Fitting an antibody Fv to an arginine-rich surface of KhpA

An arginine side chain is long, flexible and positively charged, so a binder must both offset its charge and hold it in place. This site on KhpA, an RNA-binding protein from Actinomycetota, posed that problem repeatedly, in a loop of arginines and glycines flanked by helices, with acidic residues nearby.

Target sequence: MSDLAPRAHAVLAHLCTSIVDHPDEVSIETVVDGDKAVRFDVSVHNEDMGRVIGRRGRVASAIRTVVNAAGSTEGVSCKVEFID

Starting Fv: VH: QVQLTESGPGLVAPSQSLSITCTVSGFSLTSYSVHWVRQPPGKGLEWLVVIDSDGGTDYNSALKSRLSISKDNSKSQVFLKMNSLQTDDTAMYYCARGYTMSYWGQGTTLTVSS VL: DIELTQSPATLSVTPGDSVSLSCRASQSVDDELHWYQQKSHESPRLLIKYASLRESGIPSRFSGSGSGTDFTLSINSVETEDFGMYFCQQDDSLPYTFGGGTKLEIK

The predicted pose of the binder on its target:
Amino acid sequence: MSDLAPRAHAVLAHLCTSIVDHPDEVSIETVVDGDKAVRFDVSVHNEDMGRVIGRRGRVASAIRTVVNAAGSTEGVSCKVEFID
Amino acid sequence: QVQLTESGPGLVAPSQSLSITCTVSGFSLTSYSVHWVRQPPGKGLEWLVVIDSDGGTDYNSALKSRLSISKDNSKSQVFLKMNSLQTDDTAMYYCARGYTMSYWGQGTTLTVSS
Amino acid sequence: DIELTQSPATLSVTPGDSVSLSCRASQSVDDELHWYQQKSHESPRLLIKYASLRESGIPSRFSGSGSGTDFTLSINSVETEDFGMYFCQQDDSLPYTFGGGTKLEIK
């Protein structure tokens, strides 16, 4: 897998595994989405989806913000998708 | 395979109450939110209400006095109740799963007419 | 309520043309803007989420851009199966709202 933003990836992995009940089921795929742009596709146990999304998507929004900030320190635009 | 299926009475008289059911399969209601959205004939979409995985709800404030949503997790059913029906409540009613509404039912038509 | 204004109301095109559909929000919705397709007698189908993320199974000829108040759905080389209604939707603020739609029709 291509890993243009290793810090952002590590932050995302840490946040997701800290939030969920089934951390061993957390899977993150990095997809190159342009020059200096990546998308992280996150899969979690189906019982954990509500935890990573949160009420009205607020947890997911916070995760996207923090991960994109980490990506900025690496010069990479980072988007996060939580895969259903 | 994720599926949502709406069922309801079809035709209802004005001032009556509506009860429609969204029956889901392929996922648990304890893990995903479900929305209700309606579409009057030939018109756009109107979001009504959501019930989250933990049972929390948010209503469209314009309709909140007439709407309630509940669910039975063990039966995989979400229930929408609407009171004081009027003819302009005539619409297709959809349920949809997920905070980005990525899966939709086929919809059920409600006609409010004398 | 956040009003989403879609323009144009109707686009008449020939298959193979490339088009852009506009959605403007009455206040910033950041990236919380999603695009749906609805063909005649069908349920809405999610195309693009968070302004630019294509949903799984959606052809690459669909793309989204924008943030804040101005958003665009682009279709590169329209196919006959693409004709129908297109709606934008925001979930930044309650109540969630949809735009009035753009009809994409054959010229």

Residues are numbered sequentially along each chain; binder residues carry VH or VL, and unprefixed residues are the target's. All structures and binding effects were computed, and none was tested experimentally. Each design was compared with the template, the best design up to that point, initially the starting Fv.

The first design was VL E32H/Y96W. VL E32 in CDR-L1 formed a salt bridge with R64, while VL Y96 in CDR-L3 only grazed R56. It ranked far lower and was discarded. No reliable binding arrangement emerged; losing the charge opposite R64 or enlarging the ring beside R56 could have been responsible.

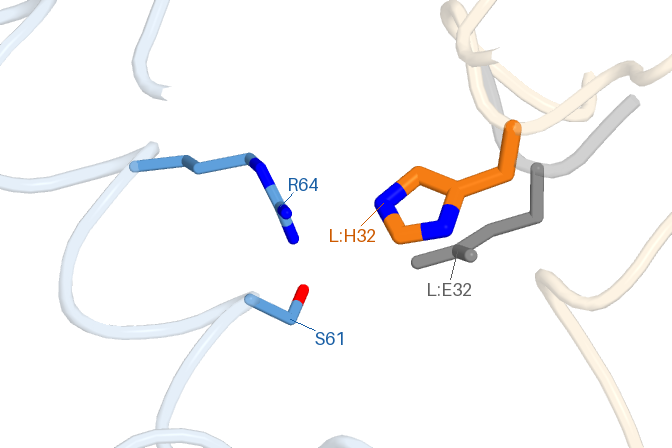
VL E32H beside S61 and R64, with the old side chain gray, the new one orange and target residues blue. Each close-up shows one of several predicted models, with close polar atoms joined by dashes; the text follows the consensus of the predictions, so the two can differ.

VH Y32F/D58G altered a CDR-H1 tyrosine lying against M49 and a CDR-H2 aspartate that paired with R55 and touched R56. A large predicted loss left the template unchanged. The complex could not be modelled with confidence, perhaps because glycine removed an acid from the arginine loop.

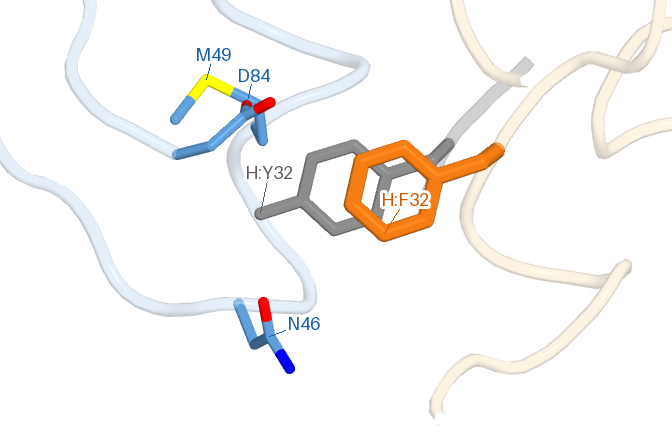
VH Y32F with N46, M49 and D84.

In VH T57S/Y99Q, the CDR-H2 threonine had scarcely reached R55, and the CDR-H3 tyrosine had rested on I53 and G57. The modelled interaction got stronger, and this became the template. VH S57 made a backbone hydrogen bond to R55, while VH Q99 lay against R56 and G57 and hydrogen-bonded to their backbone. Glycine leaves the main chain accessible, which probably suited an amide, although the two mutations were not separated.

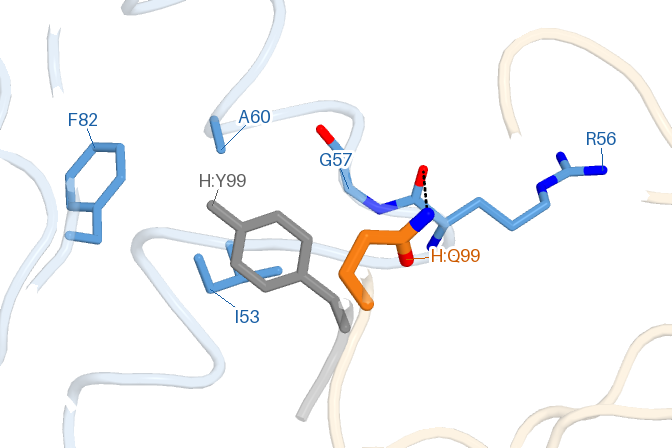
VH Y99Q with I53, R56, G57, A60 and F82.

VH D58E with VL Y96W lengthened an acid that now bridged both R55 and R56, and enlarged the tyrosine at the edge of R56. The design was far inferior by the score and was dropped. Its placement was uncertain. Since the charge was conserved, altered reach or the bulk of tryptophan was a plausible cause.

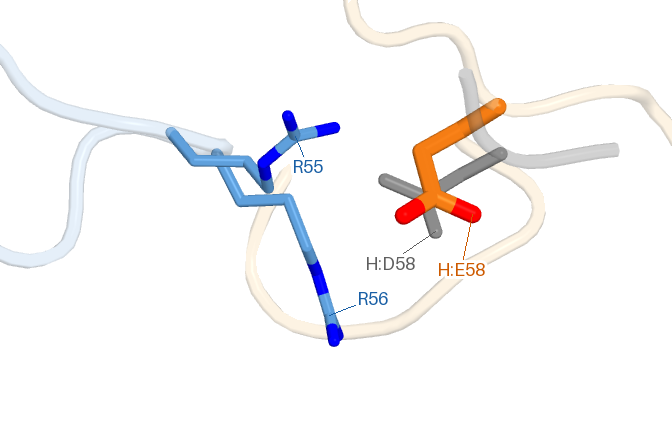
VH D58E with R55 and R56.

VH S31Y/Y32G changed a serine hydrogen-bonded to the N46 backbone and the tyrosine covering M49. The pair was expected to hurt and was not kept. VH Y31 leaned on N46 and E47, but VH G32 made no lasting contact. The relocated ring apparently could not repay the lost hydrogen bond and methionine packing.

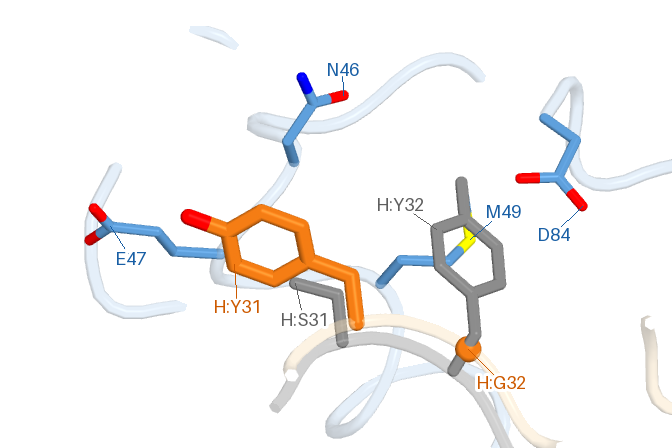
VH S31Y/Y32G with N46, E47, M49 and D84.

VH Y32F/D52E involved the ring on M49 and a CDR-H2 aspartate salt-bridged to R55. It ranked higher and replaced the template. VH F32 touched both M49 and D84. VH E52 stayed against R55 but exchanged the salt bridge for a hydrogen bond to the R56 backbone, presumably through its longer reach. Phenylalanine was evidently acceptable here, pointing to VH D58G as the earlier liability.

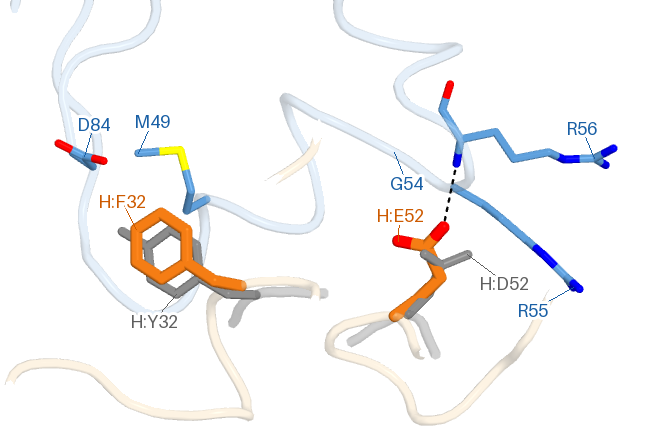
VH D52E/Y32F with M49, G54, R55, R56 and D84.

VH E52T with VL Y50D replaced that glutamate and a CDR-L2 tyrosine that lay along R64 and hydrogen-bonded to it. The predicted loss was large, so neither was retained. No dependable complex was obtained. Threonine may have been too short for the loop backbone, and aspartate, despite its complementary charge, offered R64 no flat surface.

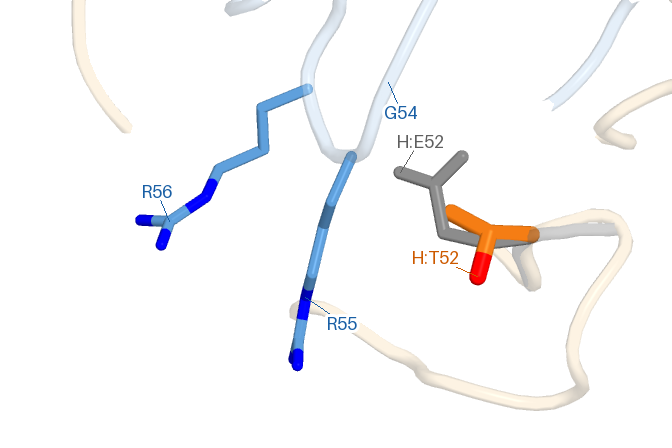
VH E52T, overlaid on the template's pose, with G54, R55 and R56.

VH R97F with VL E55A removed a CDR-H3 salt bridge to D84 and a CDR-L2 acid lying near the like-charged E81. The modelled interaction became much weaker, and the template stood. Neither new residue held a target contact, although VH Q99 now touched I53. Losing the salt bridge probably outweighed any relief of repulsion.

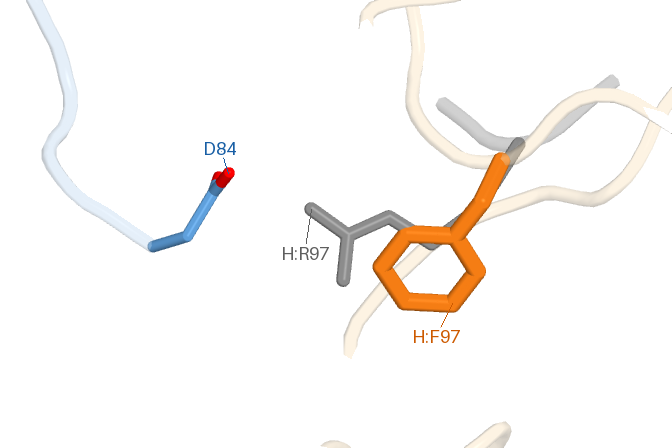
VH R97F with D84.

VL D30G/D91S replaced aspartates in CDR-L1 and CDR-L3 that had no persistent contact with the target. The ranking was essentially unchanged, and the design was not adopted. The new residues also stayed clear, suggesting that acids without a partner contributed little.

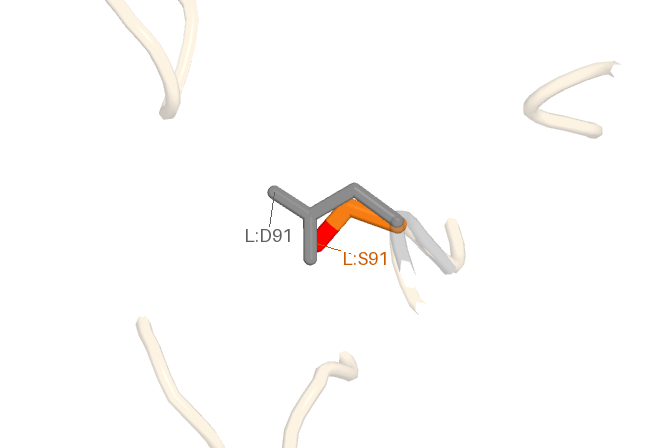
VL D91S, with no target residue close enough to be drawn.

VH E52D with VL L53R shortened the glutamate at the R56 backbone and replaced a CDR-L2 leucine nestled against R39 and K79. This ranked far lower and was set aside. The binding geometry was unresolved. Earlier templates had accommodated VH D52, so an arginine placed between two basic residues was the likelier problem.

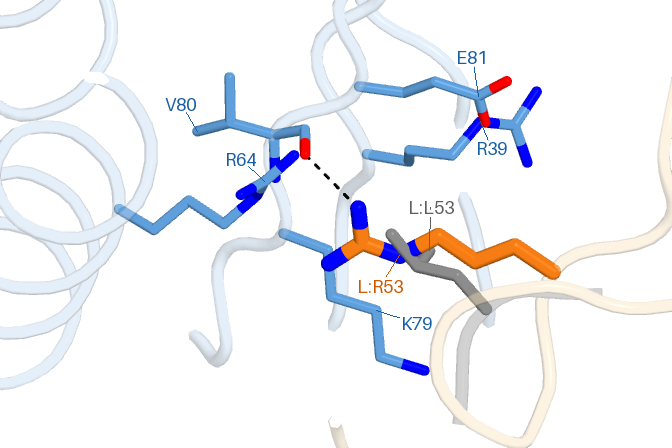
VL L53R with R39, R64, K79, V80 and E81.

VH Y103S with VL Y96F changed two CDR3 tyrosines that only brushed D84 and R56, respectively. The combination was expected to hurt greatly and was rejected. VH S103 had no stable contact, while VL F96 settled against R56. These contacts did not explain the loss; the tyrosines may have supported the Fv's own loops.

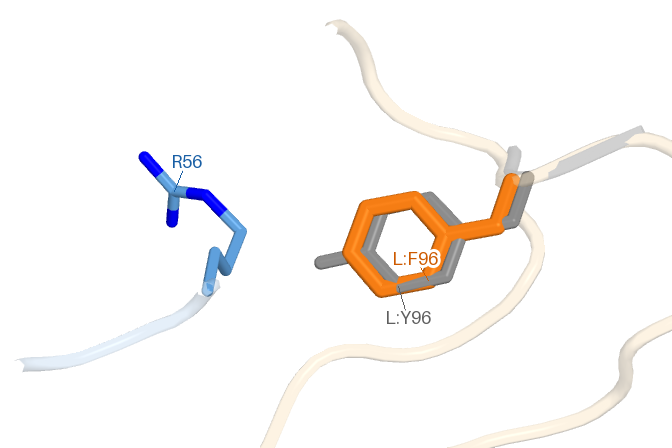
VL Y96F with R56.

VH S53Y with VL D30G altered a CDR-H2 serine at the fringe of G50 and an aspartate without a target partner. A predicted gain made this the template. VH Y53 lay across G50 and G54, while VL G30 remained out of contact. VH S31 gained a main-chain hydrogen bond with G50, and VH D54 took over the R55 salt bridge from VH D58. The ring probably drove the gain by covering the flat glycine surface, since VL D30G had already appeared in a neutral design.

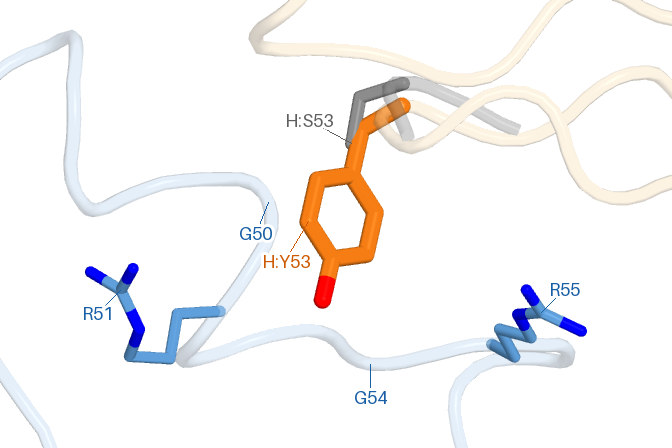
VH S53Y with G50, R51, G54 and R55.

VH E52Q with VL Y50Q put amides in place of the glutamate at R55 and R56 and the ring on R64. It was inferior by the score and was not carried forward. The glutamines still touched R55 and R64, and VH D58 gained packing with R56. However, the VH E52 hydrogen bond disappeared, as did the VL D31 salt bridge to R64 and the VL E32 hydrogen bond to S61. The acid and ring may therefore have organized polar contacts that mere proximity could not preserve.

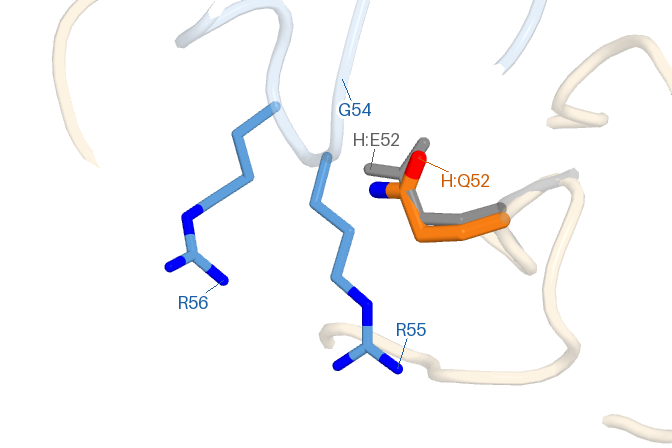
VH E52Q with G54, R55 and R56.

VH E52L/D54N neutralized the acid bonded to the R56 backbone and the one paired with R55. The design ranked far lower, leaving the template in place. No credible docking was found, consistent with the basic loop needing negative charge opposite it.

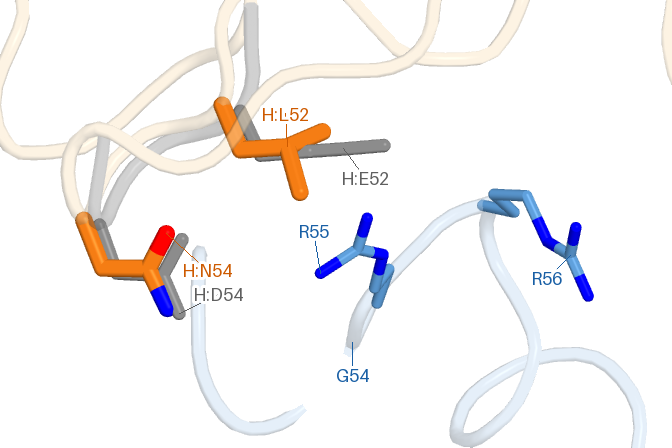
VH E52L/D54N with G54, R55 and R56.

VH Q99K with VL E32H replaced the glutamine bonded to the R56 and G57 backbone and the glutamate engaging S61 and R64. The predicted loss was large, and both were discarded. VH K99 kept the packing without the hydrogen bonds, and VL H32 hardly reached either partner. Making the binder more positive beside these arginines probably compounded the damage.

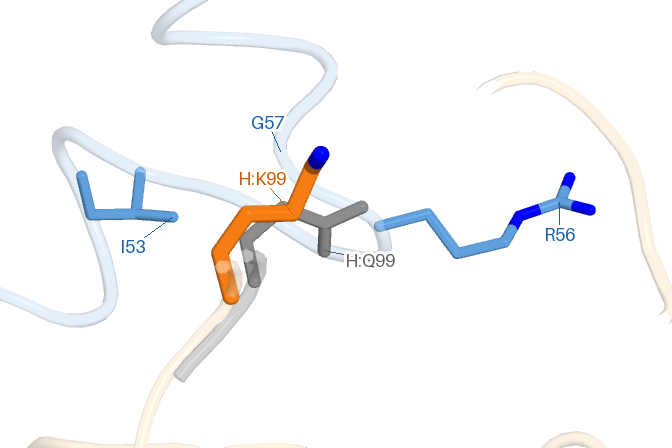
VH Q99K with I53, R56 and G57.

VH Y53E with VL Y96R put charges in place of the ring covering G50 and G54 and the tyrosine skirting R56. The modelled interaction got much weaker, and the template was retained. The pose was unreliable. Glutamate would cover the glycines poorly, and arginine might repel R56.

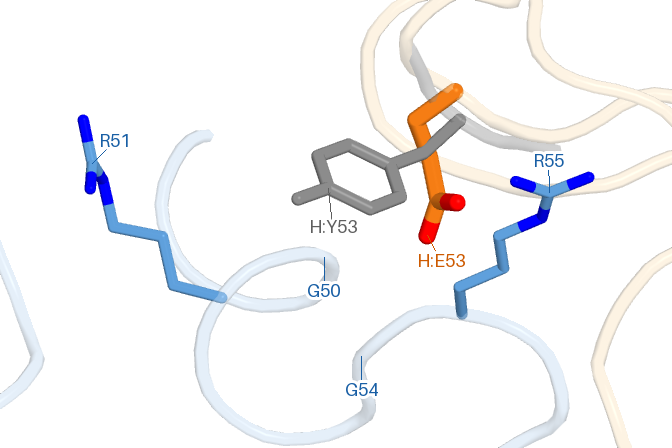
VH Y53E with G50, R51, G54 and R55.

VH Q99K with VL E32S changed the glutamine on the loop backbone and the partner of S61 and R64. This ranked far lower and was not kept. VH K99 again packed without hydrogen bonding, VL S32 made no sustained contact, and VH D58 lost its salt bridge to R56. Both lysine designs also removed VL E32, so the two effects could not be disentangled.

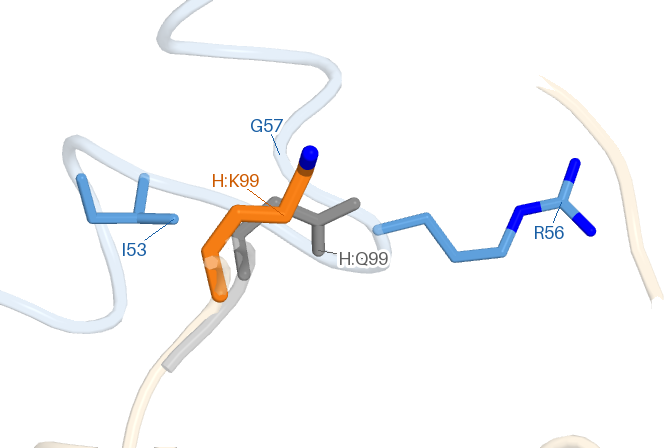
VH Q99K with I53, R56 and G57.

The best design overall carried VH Y32F/D52E/S53Y/T57S/Y99Q and VL D30G. It ranked far higher than the starting Fv, with a confidently predicted interface.

Final Fv: VH: QVQLTESGPGLVAPSQSLSITCTVSGFSLTSFSVHWVRQPPGKGLEWLVVIEYDGGSDYNSALKSRLSISKDNSKSQVFLKMNSLQTDDTAMYYCARGQTMSYWGQGTTLTVSS VL: DIELTQSPATLSVTPGDSVSLSCRASQSVGDELHWYQQKSHESPRLLIKYASLRESGIPSRFSGSGSGTDFTLSINSVETEDFGMYFCQQDDSLPYTFGGGTKLEIK

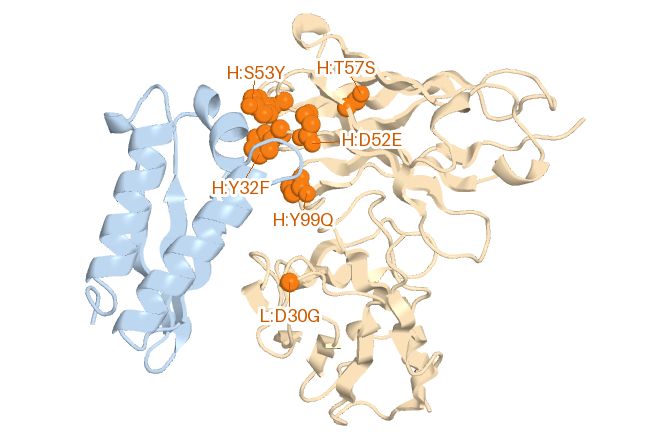
The final complex, with the target pale blue, the binder pale orange and side chains differing from the start as orange spheres.

Mutations were always paired, so the requirements of single positions remained inferences. At the loop from G54 to G57, the predictions favored acids at VH 54 and VH 58 facing R55 and R56, with VH E52 and VH Q99 hydrogen-bonding to the backbone. They favored aromatic rings at VH 53 over G50 and G54, at VH 32 on M49, and at VL 50 along R64. Complementary charges completed the modelled interface: VL D31 and VL E32 at R64, VH R97 at D84, and framework VL K49 at E81.

The predictions argued against removing paired charges, trading those rings for small or polar residues, and placing cations near the target's basic side chains, as at VH 99 or VL 53. They also supported keeping VL Y96, since every design that changed it ranked far lower despite its slight contact with the target.